How can a small protein grip a surface where greasy side chains lie beside a β-strand's polar backbone? It has to cover the hydrocarbon while giving partners to any polar groups it takes out of water. That is the problem posed by this site on a DUF4433 domain-containing protein from the Bacteroidota/Chlorobiota group.

Target sequence: MAVPDPIWLFRITHIANLEHDLKHGLVNAKSIHANPNYIQIGDSSLINIRKEIQAPDPPGGTLADYIPFYLGPRSPMLFQIASGWEDIQKYPQVEIIYYISSLPVIKQHGLEYFFTDGHARSSTSIKYINDADFDKLDWDTIYATYWKSDEEDLRRKEKKQSELLVKQFVPFSCIQYLGVYNKKAEGKV

Starting minibinder, 65 residues: MKNKFPLPPDLKEFFSYSKYAIIFYKDEEDIFTGYVPDKDLAEKLKKILESQGYKVEVREIELNQ

The predicted pose of the binder on its target:
Amino acid sequence: MAVPDPIWLFRITHIANLEHDLKHGLVNAKSIHANPNYIQIGDSSLINIRKEIQAPDPPGGTLADYIPFYLGPRSPMLFQIASGWEDIQKYPQVEIIYYISSLPVIKQHGLEYFFTDGHARSSTSIKYINDADFDKLDWDTIYATYWKSDEEDLRRKEKKQSELLVKQFVPFSCIQYLGVYNKKAEGKV
Amino acid sequence: MKNKFPLPPDLKEFFSYSKYAIIFYKDEEDIFTGYVPDKDLAEKLKKILESQGYKVEVREIELNQ
């Protein structure tokens, strides 16, 4: 699969966070606008690790300084939240919302970013700063429906978690689409 | 024409069960589109958006064609 045109960006969050995001944009935990009632979705045990992982320089800082987006439409995190897999806090589908942006919009706003070929906190993921390196990502895997690692691809889950990370802040004007998580297992009958 | 801003094929799959579009904006030029599966959720999101000062239109949609 060629590099998507545009490169779409997918962020999963809880519907309870929407009012704050509409008012302040997407902020990191260090912001003076950090949401005091934030509902963290995903693996909360890994949040402290983000403060210790260096970002590329530029744009610099640690992963805790960034707003992450998935580069693919069907992340493993989505399934984990819906099902409660591996101690991830379970939420009803109707409470899970998506913000969809795109790389051109991020660039038009002058925002700084980097991207990865797997989950940004993983030691096996490569961090990239140059747009010329987007073709180094496994876009077939990123966009595939099947996400579990197995004997055929030991890194499939990791590659499905490829990210683009925006430093500090994303204004809500960068969001192009809002969605609610729909049933996605319909193709398995 | 059913709508002026059709989704790319990759995003259509992402919204595959959506039956309603939520179009919302303030007095700014930015127009946002949401996609939701049912009317009750559309009305819930409409209330949230209106509480934040957005003007909101909810339309029943078909994402094929």

All structures and outcomes here are computed, not measured in a laboratory. Each round makes substitutions in the best design so far and is compared with it. Substituted residues are always the binder's.

## Round 1: Phe15

Phe15, in the binder's first helix, rests against target Ile100. What does methionine in its place do?

Prediction: The design ranks lower, so Phe15 stays. Methionine finds no lasting partner, and binder Phe14 also loses Ile100. A flexible chain probably fills this space less well than a ring.

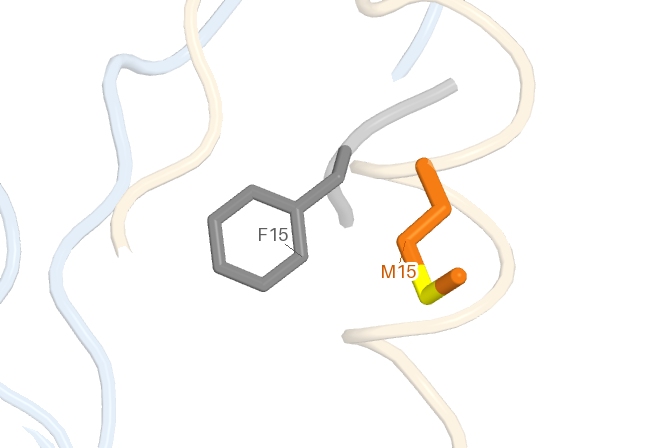
Methionine in place of Phe15, with the old side chain overlaid in gray, the new in orange, and no target residue (otherwise blue) near enough to draw. Only one of the repeated predictions is pictured each time, with dashes for its possible hydrogen bonds; the text goes by what most predictions agree on, which may be fewer bonds.

## Round 2: Phe14

Neighboring Phe14 nestles among target Phe10, Pro73, Tyr98 and Ile100. Can histidine take its place?

Prediction: This is a poorer predicted binder and is dropped. Histidine hydrogen-bonds to the Pro73 backbone and touches target Arg74, but leaves Phe10 and Ile100. The bond apparently does not repay the lost hydrophobic contact.

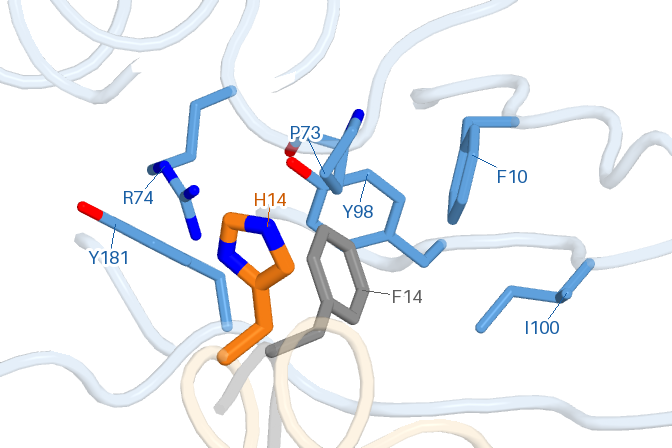
Histidine in place of Phe14, with target Phe10, Pro73, Arg74, Tyr98 and Ile100.

## Round 3: Phe32

On the second strand, Phe32 touches target Phe172, Ser173 and Ile175. Can histidine take its place?

Prediction: The design ranks higher, and His32 is carried forward. It still meets Phe172 and Ser173 and hydrogen-bonds to the Ile175 backbone, while binder Thr33 gains a backbone bond to target Gln176. A polar ring likely suits this strand edge because it can both pack and bond.

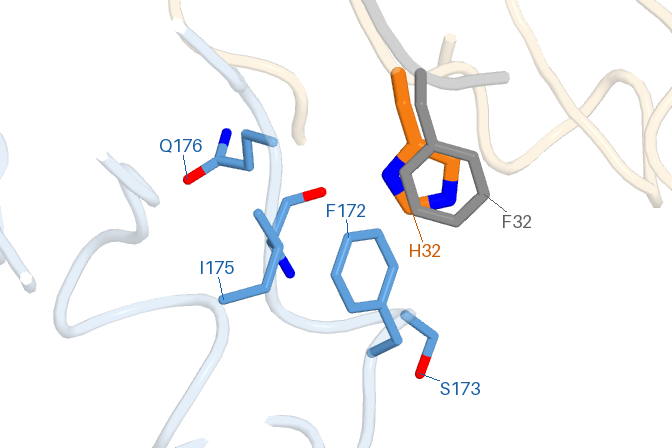
Histidine in place of Phe32, with target Phe172, Ser173, Ile175 and Gln176.

## Round 4: Lys4, Phe15, Leu45

Loop residue Lys4 has no regular partner, Phe15 meets target Ile100, and Leu45, in the second helix, meets target Ile15. What follows from serine, isoleucine and methionine in their respective places?

Prediction: The set is inferior by the score and is discarded. Ser4 stays free, Met45 moves to target Leu178, and the new isoleucine loses hold of the target. Removing the Phe15 ring may again be costly, though its effect is not isolated here.

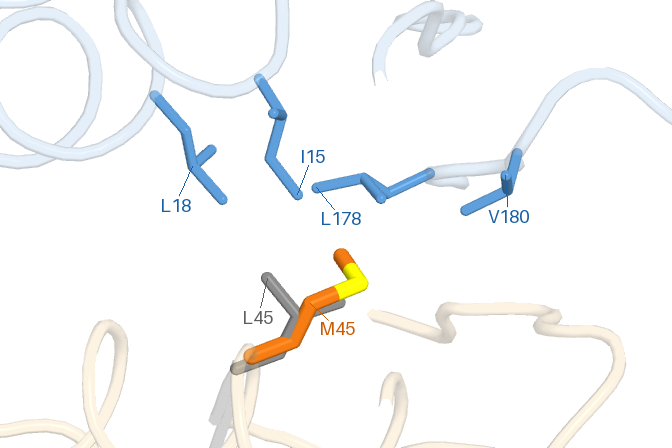
Methionine in place of Leu45, with target Ile15, Leu18, Leu178 and Val180.

## Round 5: Lys4, Phe5, Leu45

What about isoleucine in place of Lys4, tryptophan in place of Phe5 and valine in place of Leu45? Of the old residues, only Leu45 consistently touches the target, at Ile15.

Prediction: The rank hardly moves, and none is kept. Ile4 is unengaged, Trp5 grazes target Tyr177, and Val45 brushes target Ile15, Leu18 and Leu178. These positions seem to allow some variation.

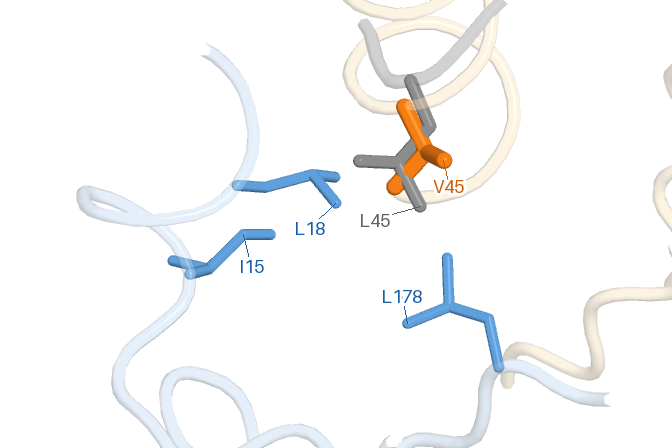
Valine in place of Leu45, with target Ile15, Leu18 and Leu178.

## Round 6: Glu29, Gly34, Tyr35

Loop residue Glu29 has no settled contact. On the second strand, Gly34 skims target Leu178, while Tyr35 lies against target Tyr177 and pairs backbones with Leu178. How do histidine, alanine and phenylalanine fare in their respective places?

Prediction: Together they are predicted to be helpful, and all are kept. His29 remains free, Ala34 presses on Leu178, and Phe35 adds a backbone bond to target Val180. A snugger strand is plausible, but no single substitution can claim the credit.

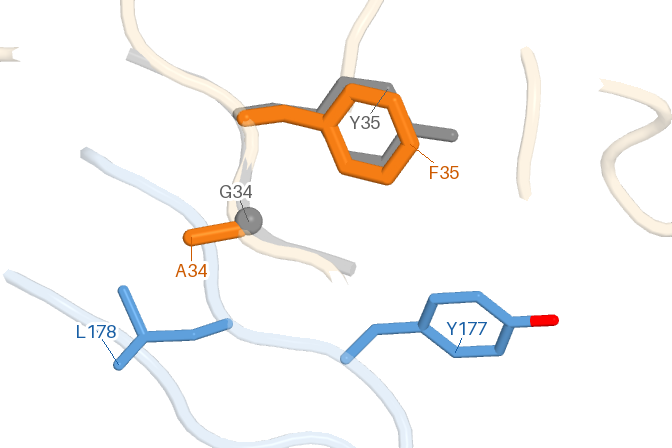
Phenylalanine in place of Tyr35 and alanine in place of Gly34, with target Tyr177 and Leu178.

## Round 7: Ser16, Leu41, Lys46

In the second helix, Leu41 contacts target Val180. Lys46, further along, and loop residue Ser16 lack stable partners. What comes of alanine in place of Ser16, isoleucine in place of Leu41 and arginine in place of Lys46?

Prediction: The design ranks about level and is not adopted. Ile41 switches to target Val94, Ala16 just reaches target Lys184, and Arg46 stays free. The hydrophobic trade may be an even one.

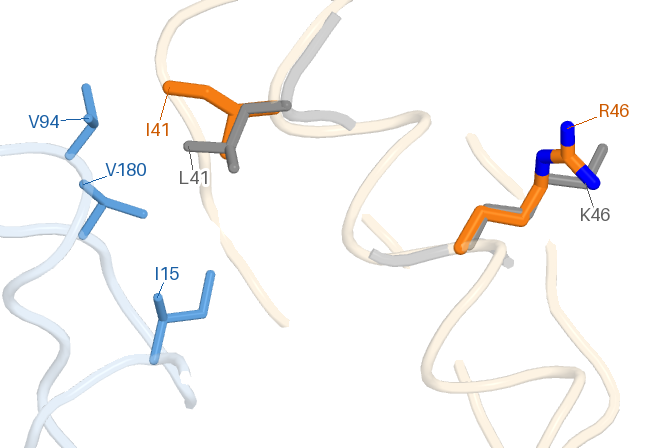
Isoleucine in place of Leu41 and arginine in place of Lys46, with target Ile15, Val94 and Val180.

## Round 8: Asp30

Asp30, on the second strand, leans on target Ser173. What does histidine in its place change?

Prediction: The substitution is predicted to be harmless, but Asp30 stays. Histidine also touches Ser173, suggesting that this contact needs no negative charge.

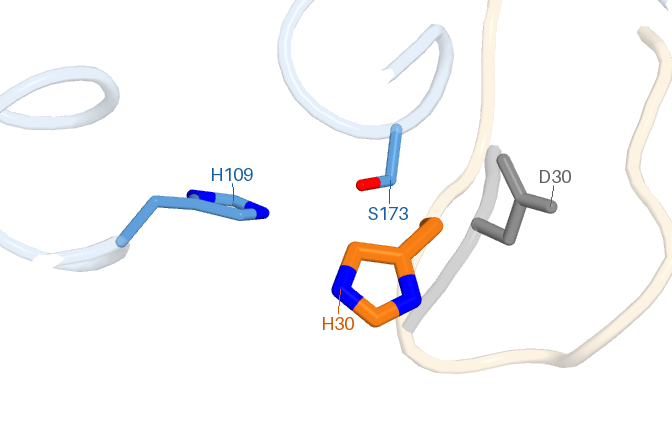
Histidine in place of Asp30, with target His109 and Ser173.

## Round 9: Phe24

Phe24, on the first strand, sits against target Phe172. Will isoleucine serve in its place?

Prediction: The design ranks far lower, so Phe24 remains. Isoleucine loses Phe172 and only grazes target Leu178. Being hydrophobic seems insufficient without the ring's reach and flat face.

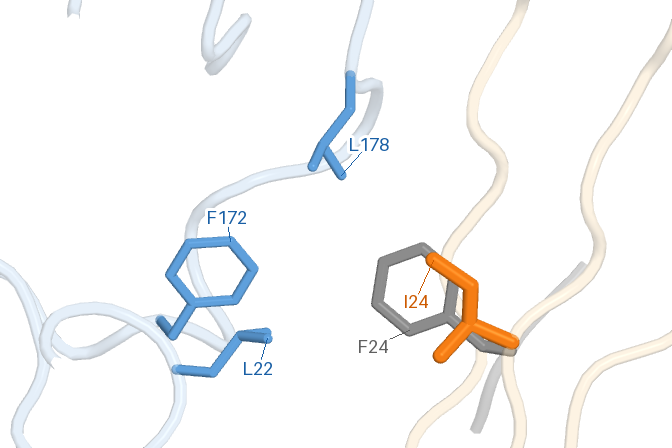
Isoleucine in place of Phe24, with target Leu22, Phe172 and Leu178.

## Round 10: Leu41

Leu41 still touches target Val180. What does isoleucine in its place do alone?

Prediction: The design is about as likely to bind, by the model, and Leu41 stays. Isoleucine reaches both Val94 and Val180 on the target, so either isomer appears to fit.

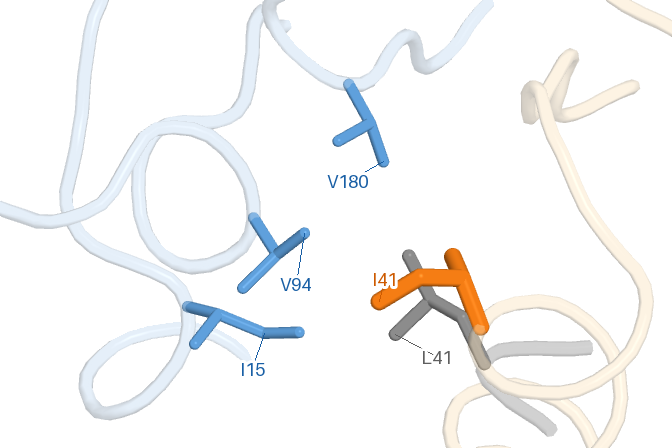
Isoleucine in place of Leu41, with target Ile15, Val94 and Val180.

## Round 11: Tyr17, Phe24, Gln52

Loop residue Tyr17 meets target Asn182 and Lys184, Phe24 meets target Phe172, and Gln52, in the second helix, meets target Leu22. What if arginine, glycine and glutamate take their respective places?

Prediction: The result is a far poorer predicted binder and is dropped. Arg17 only skims the target, Gly24 loses contact, and Glu52 brings its negative charge near target Glu19. Lost ring packing and repulsion could both contribute.

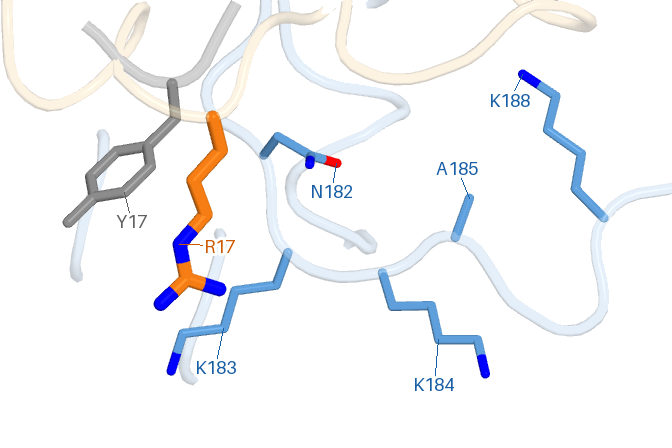
Arginine in place of Tyr17, with target Asn182, Lys183 and Lys184.

## Round 12: Phe14, Asp30, Phe35

Phe14 touches target Phe10, Pro73 and Tyr98, Asp30 touches target Ser173, and the Phe35 ring touches target Tyr177. How does the design fare with tyrosine in place of both phenylalanines and phenylalanine in place of Asp30?

Prediction: It is far inferior by the score and is set aside. Tyr14 trades Phe10 for target Ile100, Phe30 loses Ser173, and Tyr35 leaves Tyr177. The whole binder shifts, making the cause hard to assign.

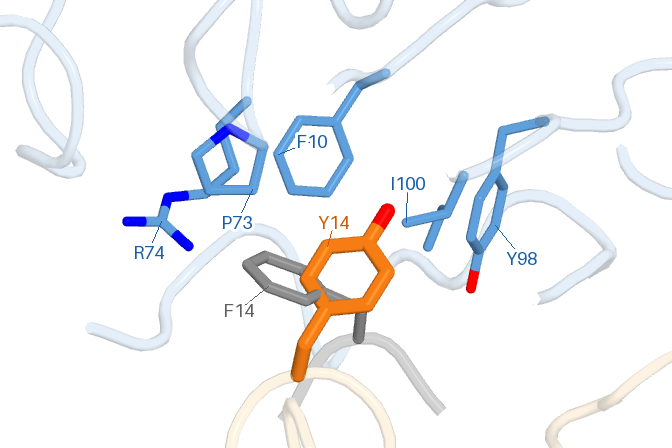
Tyrosine in place of Phe14, with target Phe10, Pro73, Tyr98 and Ile100.

## Round 13: Glu13

Glu13, in the first helix, forms a salt bridge with target Arg74. What happens with alanine in its place?

Prediction: The rank is essentially unchanged, and Glu13 stays. Alanine gives up the bridge and merely brushes target Ala185. The charge pair may add little because water competes for both partners.

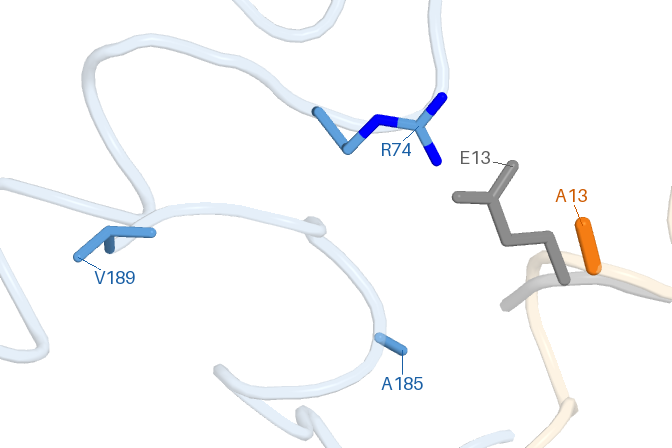
Alanine in place of Glu13, with target Arg74, Ala185 and Val189.

## Round 14: Ala34

Ala34 fits against target Leu178. How does the larger valine do in its place?

Prediction: It is predicted to be harmful, so Ala34 remains. Valine still touches Leu178, and binder Phe24 now does too. The contacts do not explain the decline, though crowding is possible.

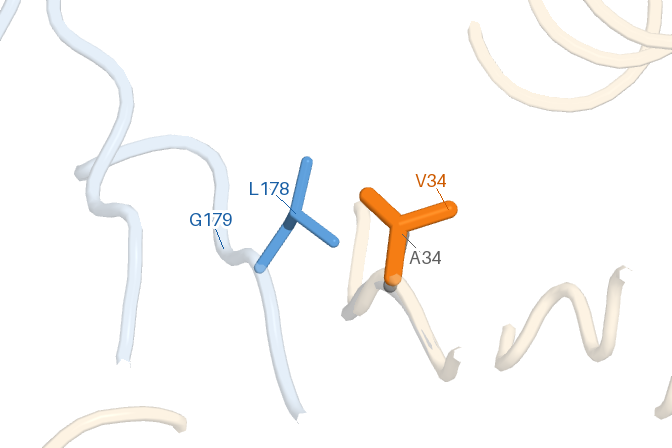
Valine in place of Ala34, with target Leu178 and Gly179.

## Round 15: Leu7, Phe24, Thr33

Loop residue Leu7 and strand residue Thr33 touch target Tyr177, Thr33 also pairs backbones with target Gln176 and Leu178, and Phe24 meets target Phe172. What of phenylalanine in place of Leu7, asparagine in place of Phe24 and glutamate in place of Thr33?

Prediction: The design is much less likely to bind, by the model, and is discarded. Glu33 preserves the old contacts, but Phe7 scarcely reaches Tyr177 and Asn24 disengages. Given round 9, losing Phe24 is the leading suspect.

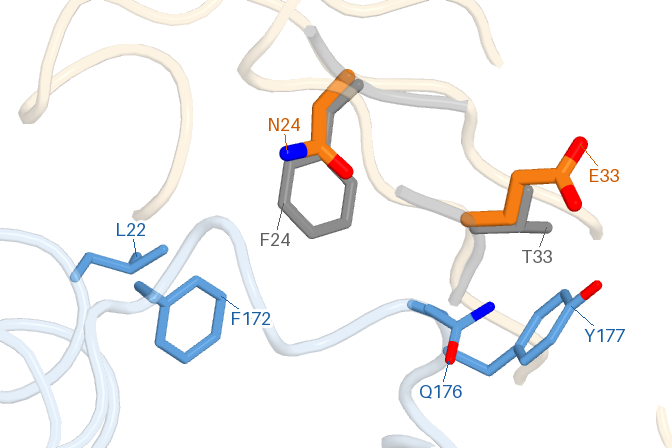
Glutamate in place of Thr33 and asparagine in place of Phe24, with target Phe172, Gln176 and Tyr177.

## Round 16: Ser18, Leu49, Gln52

Loop residue Ser18 has no regular partner, while Leu49 and Gln52 meet target Leu22 from the second helix. What if alanine, valine and arginine take their respective places?

Prediction: The design is superior by the score, and all are carried forward. Ala18 stays free, Val49 keeps Leu22, and Arg52 lies across target Glu19, Leu22 and Lys23, despite sharing the lysine's charge. Binder Phe15 and Phe24 gain contact with target Leu178 as Ala34 loses it. Broader packing may explain the joint gain.

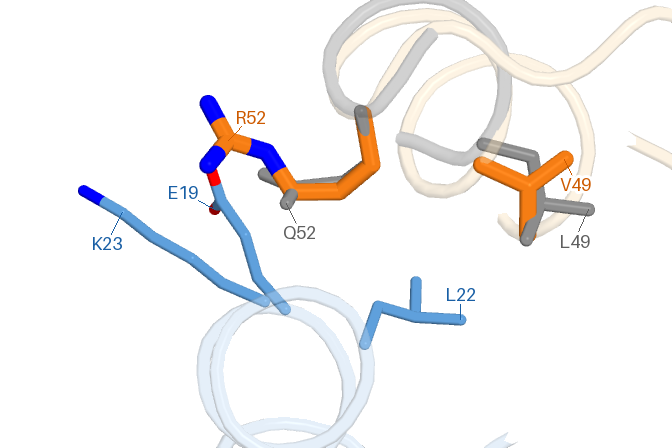
Arginine in place of Gln52 and valine in place of Leu49, with target Glu19, Leu22 and Lys23.

## Round 17: Leu11, Phe35, Arg52

Leu11, in the first helix, sits among target Trp8, Phe10 and Tyr177. Phe35 also touches Tyr177, and Arg52 spans target Glu19, Leu22 and Lys23. What comes of alanine in place of Leu11 and leucine in place of the other two?

Prediction: The design ranks far lower and is dropped. Leu52 keeps the same neighbors, but Ala11 loses its aromatic partners and Leu35 leaves Tyr177. The smaller side chains probably leave this patch underfilled.

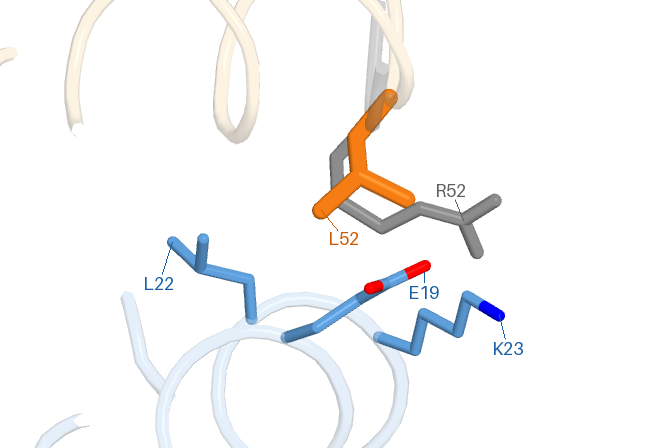
Leucine in place of Arg52, with target Glu19, Leu22 and Lys23.

## Round 18: Phe15, His32, Phe35

Phe15 now covers target Ile100, Tyr177, Leu178 and Gly179, His32 bonds to target Ile175, and Phe35 rests on Tyr177. How about leucine in place of Phe15 and tyrosine in place of the other two?

Prediction: The set is predicted to be very harmful and is not kept. Leu15 touches only target Tyr98, Tyr32 lacks the Ile175 bond, and Tyr35 retains Tyr177. Rounds 1 and 3 suggest that both losses matter.

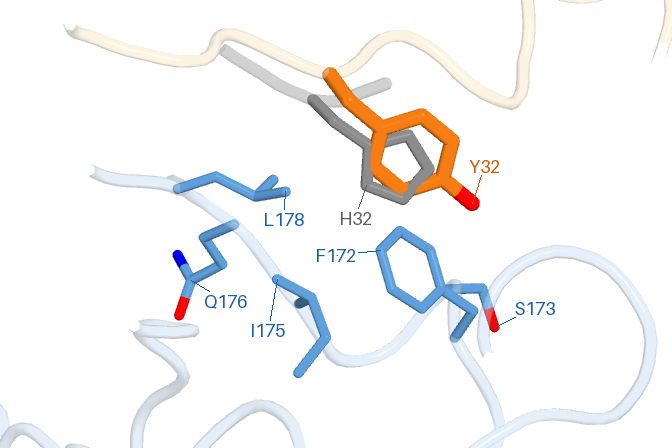
Tyrosine in place of His32, with target Phe172, Ser173 and Ile175.

## What the predictions favor

The best design overall comes from round 16 and ranks far above the start, with a confidently predicted interface. It carries Ala18, His29, His32, Ala34, Phe35, Val49 and Arg52.

Final sequence: MKNKFPLPPDLKEFFSYAKYAIIFYKDEHDIHTAFVPDKDLAEKLKKIVESRGYKVEVREIELNQ

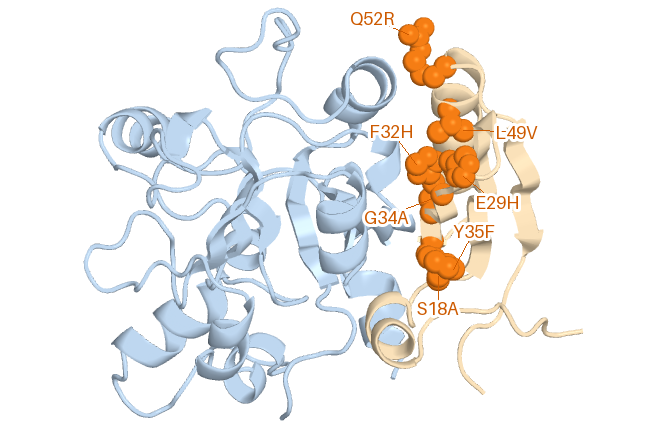
The final complex, with the target pale blue, the binder pale orange and the substituted side chains as orange spheres.

The predictions favor a binder strand that pairs, through the backbones of Thr33 and Phe35, with target Gln176 and Leu178. Along it, they prefer histidine at position 32, which both packs and hydrogen-bonds, and alanine over valine at 34.

Around that strand, they favor phenylalanine at binder positions 14 and 15, covering the patch around target Ile100, and at 24, against target Phe172. Binder Leu11 and Phe35 beside target Tyr177, and Val49 and Arg52 over target Leu22, also look suitable, though they are tested only in combinations.

Binder positions 13, 30 and 41 tolerate the single substitutions tried. What the predictions warn against is trading the central phenylalanines for smaller, more flexible or more polar side chains, even when the trade offers a new hydrogen bond.